# Tuning a nanobody against a HEAT repeat protein

Our target was a HEAT repeat domain-containing protein from Cupriavidus, possibly just one domain of it.

Target sequence: MTMKYQDIMEIPKSQVDLALGSNLPETVANACLSIAHFEKDWKWVLERLCGVANDVSQLSSLRNLAVTCIGHVVRTNPTANTDIMRHILEQFANDPKISGAASDALDDLKIFGGRIDADNG

Starting nanobody, numbered sequentially along the chain: QVQLQESGGGLVQAGGSLRLSCAASGRTASNLNIGWFRQAPGKEREFVTAIGWLFGDTNYADSVKGRFTISRDNAKNTAYLQMNSLKPEDTAVYYCAGAYVTVELGVETAKYWGQGTQVTVSS

Every structure and change in binding here was predicted by computer, and none was measured.

## 1. V101T

Our first mutation, V101T in CDR3, gave a predicted gain. Valine had rested against the target's Leu20, Arg48 and Gly51, while threonine, similar in shape but carrying a hydroxyl, traded Arg48 for Val52.

Elsewhere, the binder's Thr102 gained a hydrogen bond to the target's Asp17, Thr28 gained one to the backbone of the target's Asn54, and Arg27 reached the target's Val56. The binder's Leu54 left the target's Cys50. The benefit may therefore have come from a wider resettling of the loops. This mutant became the baseline.

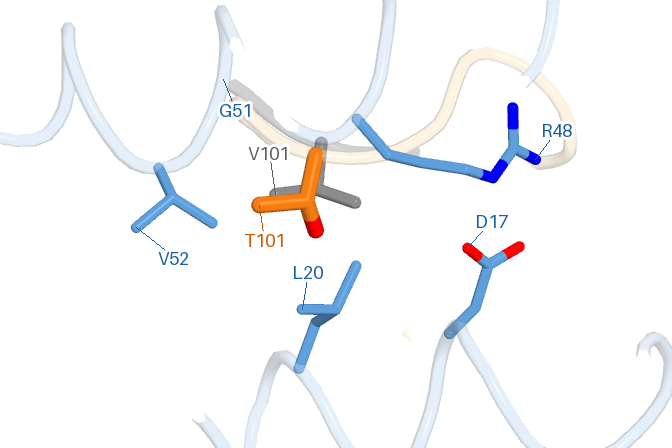
V101T beside the target's Asp17, Leu20, Arg48, Gly51 and Val52, with the old side chain gray, the new one orange and target residues blue. Dashes in these pictures mark polar contacts in a single prediction; the description keeps to bonds found in a majority of the models.

## 2. R27W and L54R

With R27W in CDR1 and L54R in CDR2, predicted binding was much weaker. Arg27 had lain against the target's Val56, and Leu54 against its Glu47 and Ile88, but this mutant could not be placed reliably on the target. A charged arginine may suit leucine's largely oily surroundings poorly, though we could not separate the two mutations. Neither was kept.

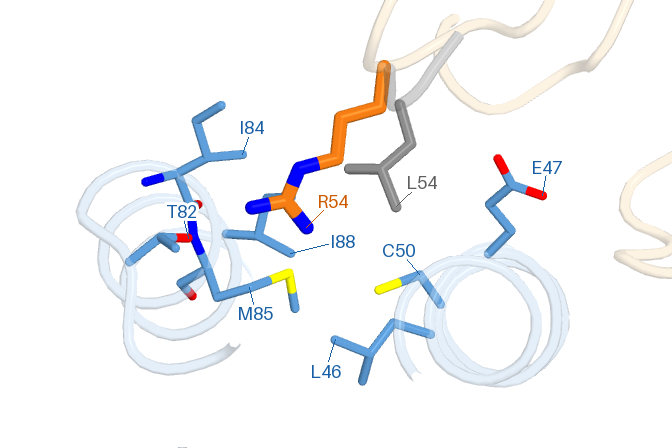
L54R, laid onto the earlier design's pose, near the target's Leu46, Glu47, Cys50, Ile84, Met85 and Ile88.

## 3. D57S

D57S in CDR2 was predicted to be harmless but no help. Aspartate had placed a negative charge near the target's equally negative Glu47, which the neutral serine only grazed. Removing a like charge can relieve repulsion, but apparently this one cost little. We kept Asp57.

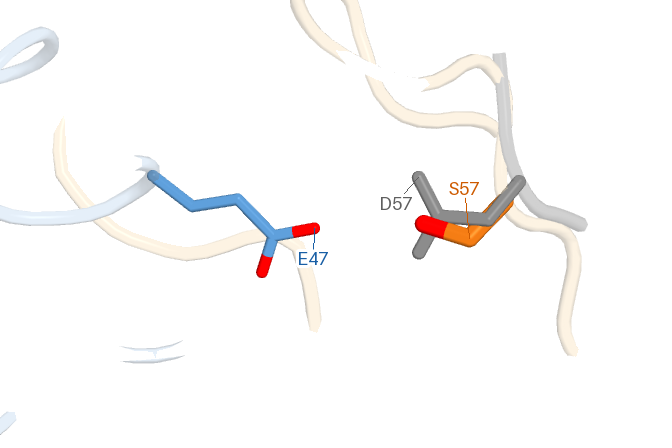
D57S next to the target's Glu47.

## 4. L54V and Y100A

Pairing L54V in CDR2 with Y100A in CDR3 brought a large predicted loss. Leucine had met the target's Glu47 and Ile88, and tyrosine had covered its Gly51, Asn54 and Asp55. With both side chains shortened, no trustworthy binding arrangement emerged. Lost packing surface was a plausible cause, though either mutation could have been responsible. The baseline stood.

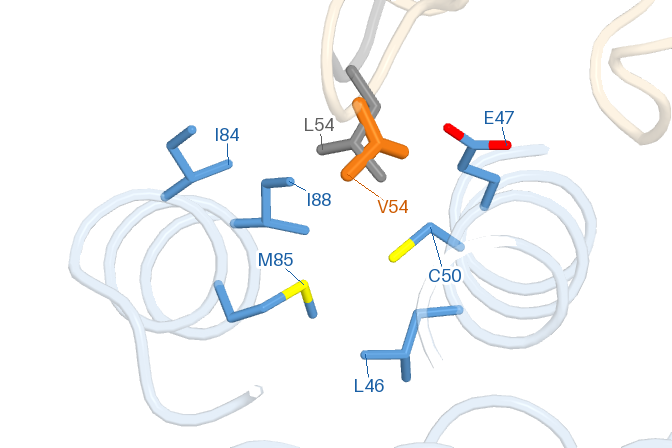
L54V among the target's Leu46, Glu47, Cys50, Ile84, Met85 and Ile88.

## 5. N31T and E104D

The mutant with N31T in CDR1 and E104D in CDR3 came out ahead in the prediction. Thr31 still packed against the target's Asn54, but without asparagine's hydrogen bond. Asp104, one carbon shorter than glutamate, preserved both the salt bridge to the target's Arg48 and the like-charge approach to its Asp17.

Those contacts did not explain the gain, and neither mutation could take sole credit. Both joined the baseline.

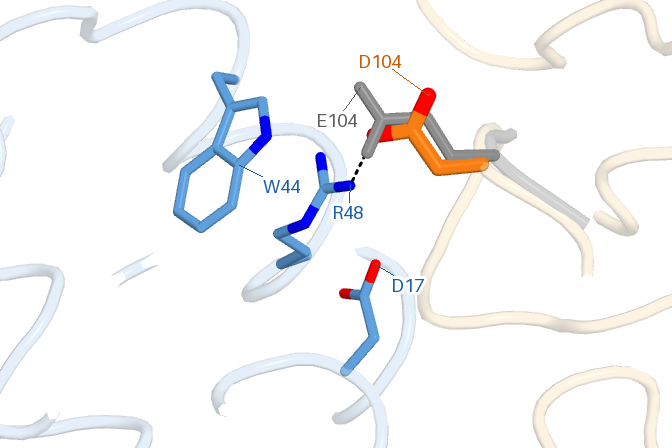
E104D near the target's Asp17, Trp44 and Arg48.

## 6. Y100H

Y100H in CDR3 was predicted to be very harmful. Tyrosine had spread across the target's Gly51, Asn54 and Asp55, whereas histidine merely brushed Glu47 and Gly51. The binder's Thr28 also lost its hydrogen bond to the target backbone. Glycine leaves a helix surface open for a broad ring, and histidine's smaller, more polar one probably covered it poorly. Tyrosine stayed.

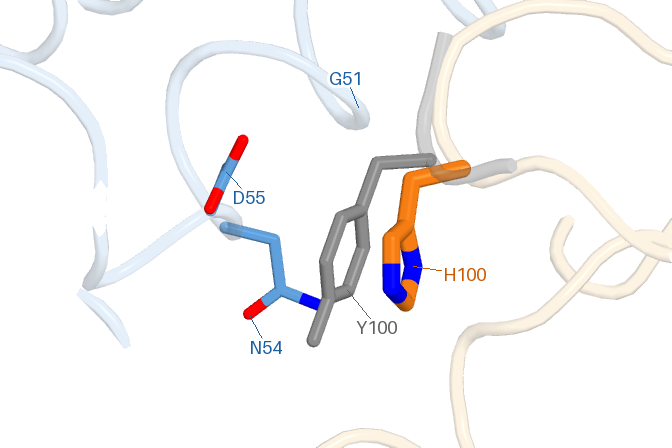
Y100H by the target's Gly51, Asn54 and Asp55.

## 7. E108K

Reversing a CDR3 charge with E108K left predicted binding essentially unchanged. Glutamate and lysine alike only skimmed the target's Leu18, suggesting a peripheral position where charge mattered little. The mutation was not carried forward.

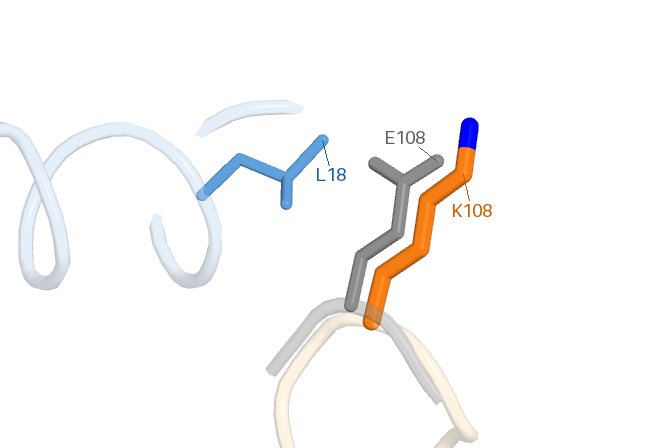
E108K alongside the target's Leu18.

## 8. Y100R

Predicted binding became far weaker with Y100R. Arginine held on to the target's Asp55 but gave up tyrosine's packing on Gly51 and Asn54, and the binder's Thr28 lost its backbone hydrogen bond.

There were new contacts too: the binder's Thr31 hydrogen-bonded to the target's Asn54, and Trp53 and Leu54 reached the target's Cys50. These apparently could not make up for the missing ring, so the baseline was unchanged.

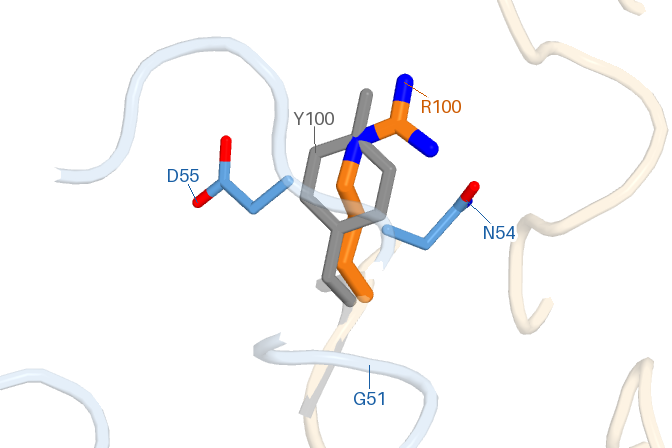
Y100R with the target's Gly51, Asn54 and Asp55.

## 9. Y100K

Lysine at the same position, Y100K, produced a large predicted loss. It formed a salt bridge with the target's Asp55 but abandoned Gly51 and Asn54. The binder's Trp53 and Leu54 picked up packing around the target's Cys50 and Ile84, while Arg27 left the target's Val56, Thr101 left its Leu20, and the Thr28 hydrogen bond disappeared.

Taken together, the mutants at position 100 suggested that tyrosine's broad coverage was worth more than a matching charge. We retained it.

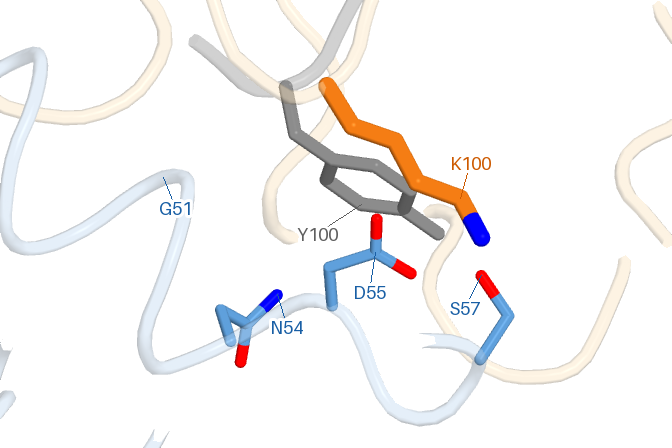
Y100K near the target's Gly51, Asn54, Asp55 and Ser57.

## 10. T31N and T101V

Two reversions, T31N and T101V, came out far behind in the prediction. Asn31 recovered its hydrogen bond to the target's Asn54. Val101, however, kept only the target's Leu20, losing threonine's contacts with Gly51 and Val52. The binder's Thr109 also left the target's Asp17, while Leu54 regained the target's Cys50.

This fitted the earlier preference for Thr101, although the blame could not be divided. Both threonines remained.

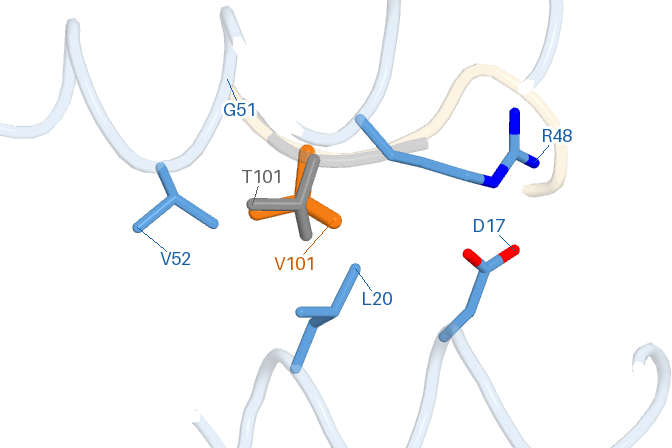
T101V amid the target's Asp17, Leu20, Arg48, Gly51 and Val52.

## 11. Y112R

Y112R in CDR3 led to much weaker predicted binding. Tyrosine had only lightly touched the target's Asp55 and Ser57, and arginine made no lasting contact.

The larger changes lay elsewhere. The binder's Tyr100 lost the target's Gly51 and Asn54, and Thr28 lost its hydrogen bond, even as Trp53 and Leu54 gained the target's Cys50 and Ile84, respectively. Tyr112 may thus have helped position CDR3, and it stayed in the baseline.

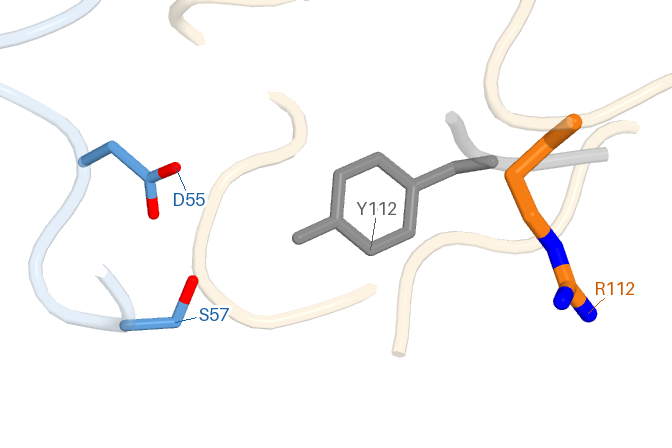
Y112R close to the target's Asp55 and Ser57.

## 12. W53V

For W53V in CDR2, the result was a large predicted loss. Tryptophan had leaned on the target's Ile88, but valine found no stable partner, probably being too short to reach. The binder's Leu54 gained the target's Cys50, and the Thr28 hydrogen bond vanished. We kept tryptophan.

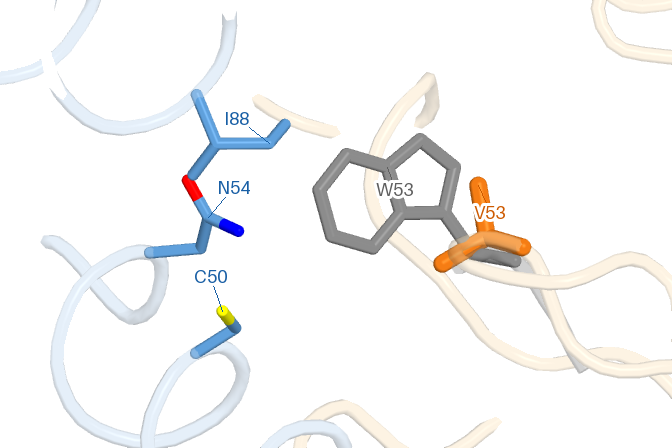
W53V with the target's Cys50, Asn54 and Ile88.

## 13. T31H and W53M

Together, T31H and W53M were predicted to be strongly harmful. His31 added a hydrogen bond to the target's Asn54 while still packing there. Met53 lost tryptophan's hold on the target's Ile88 and only grazed Asn54, although the binder's Leu54 gained the target's Cys50 and Ile84.

A flexible methionine may be a poor substitute for a flat ring, but histidine could also have contributed. Neither mutation was adopted.

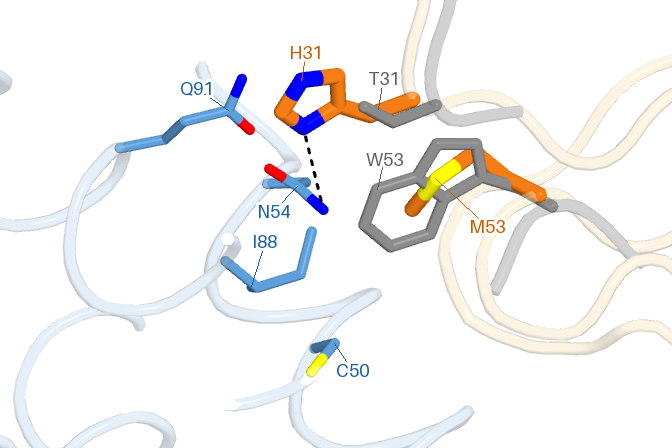
T31H and W53M near the target's Cys50, Asn54, Ile88 and Gln91.

## 14. L54I

The isomer swap L54I left predicted binding far weaker. In this baseline, leucine packed against the target's Leu46, Glu47 and Met85, whereas isoleucine met Cys50 and Ile88. The binder's Tyr100 lost the target's Asn54, and so did the Thr28 hydrogen bond.

Isoleucine is just as oily but branches closer to the backbone, so shape seemed to matter here. Leucine stayed.

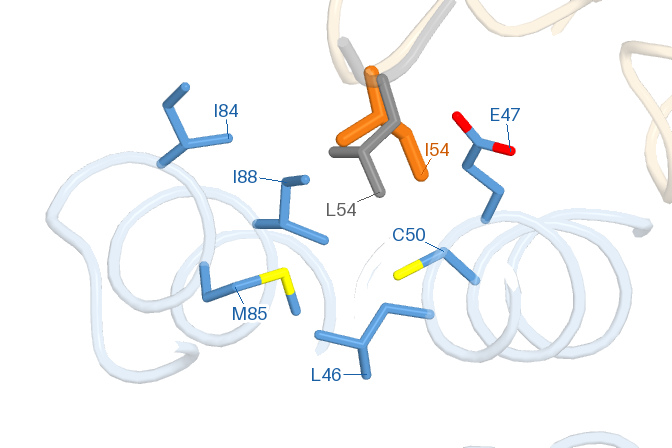
L54I among the target's Leu46, Glu47, Cys50, Ile84, Met85 and Ile88.

## 15. V103P

V103P in CDR3 was predicted to be helpful. Valine had hovered at the edge of the target's Glu47 and Arg48, while proline settled against Glu47. The binder's Trp53 gained the target's Asn54, and Thr101 gave up its contact with the target's Gly51.

Proline restricts the backbone, so it may have steadied a useful loop shape as well as adding packing. This mutant became the baseline.

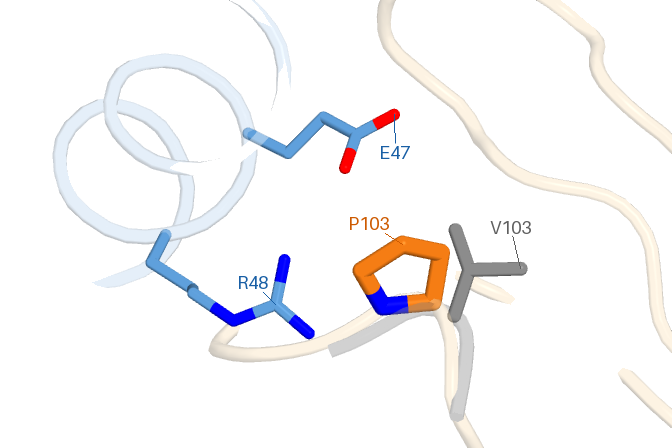
V103P beside the target's Glu47 and Arg48.

## 16. W53Y

W53Y made no appreciable difference in the prediction. Tyrosine dropped tryptophan's contact with the target's Asn54 but still packed against Ile88. Set beside the valine and methionine mutants, this suggested that an aromatic ring reaching Ile88 was the important feature. We retained Trp53.

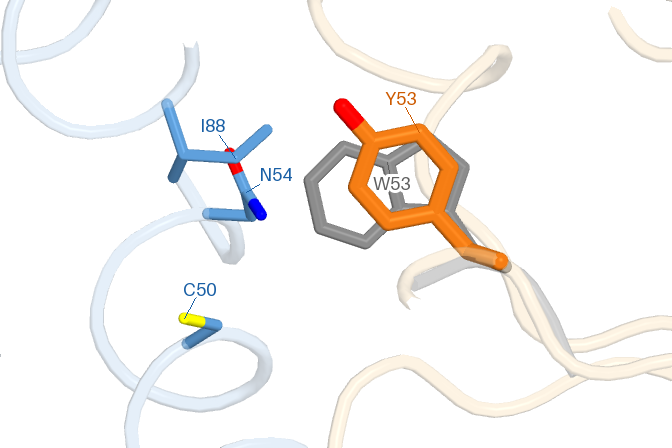
W53Y by the target's Cys50, Asn54 and Ile88.

## What the target wanted

The best design carried N31T, V101T, V103P and E104D. Its predicted binding was far stronger than the starting nanobody's, and its interface was modelled with confidence.

Final sequence: QVQLQESGGGLVQAGGSLRLSCAASGRTASTLNIGWFRQAPGKEREFVTAIGWLFGDTNYADSVKGRFTISRDNAKNTAYLQMNSLKPEDTAVYYCAGAYTTPDLGVETAKYWGQGTQVTVSS

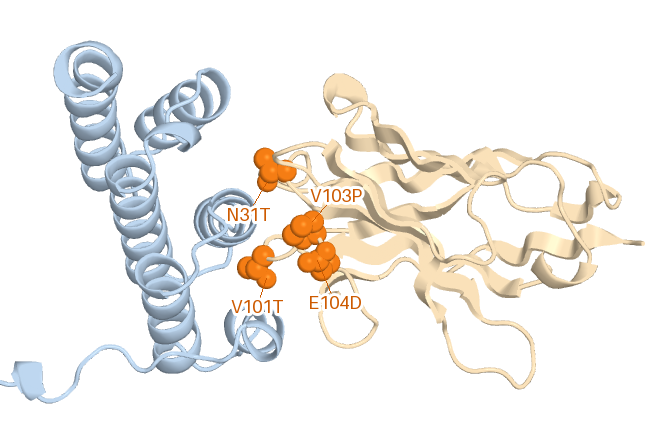
The final complex, with the target pale blue, the binder pale orange and side chains that differ from the start as orange spheres.

In CDR2, the predictions favored tryptophan or tyrosine at position 53, against the target's Ile88, and leucine at 54, against its Leu46, Glu47, Met85 and Ile88. The neighboring Phe55 packed on the target's Lys43 and Glu47, but was never varied.

In CDR3, they favored Tyr100 across the target's Gly51, Asn54 and Asp55, Thr101 by its Leu20 and Val52, and Pro103 against its Glu47. Polar support came from the binder's Thr102, hydrogen-bonded to the target's Asp17 and Arg48, and from Asp104, paired with that same arginine. In CDR1, Thr31, favored only in combination with Asp104, packed on the target's Asn54, and Thr28 bonded to that residue's backbone, a link missing from many mutants with weaker predicted binding.

Binder positions 57 and 108 tolerated the charge changes tried. The predictions argued against removing the rings at 53, 100 or 112, changing leucine's shape at 54, or giving up broad packing for an extra salt bridge.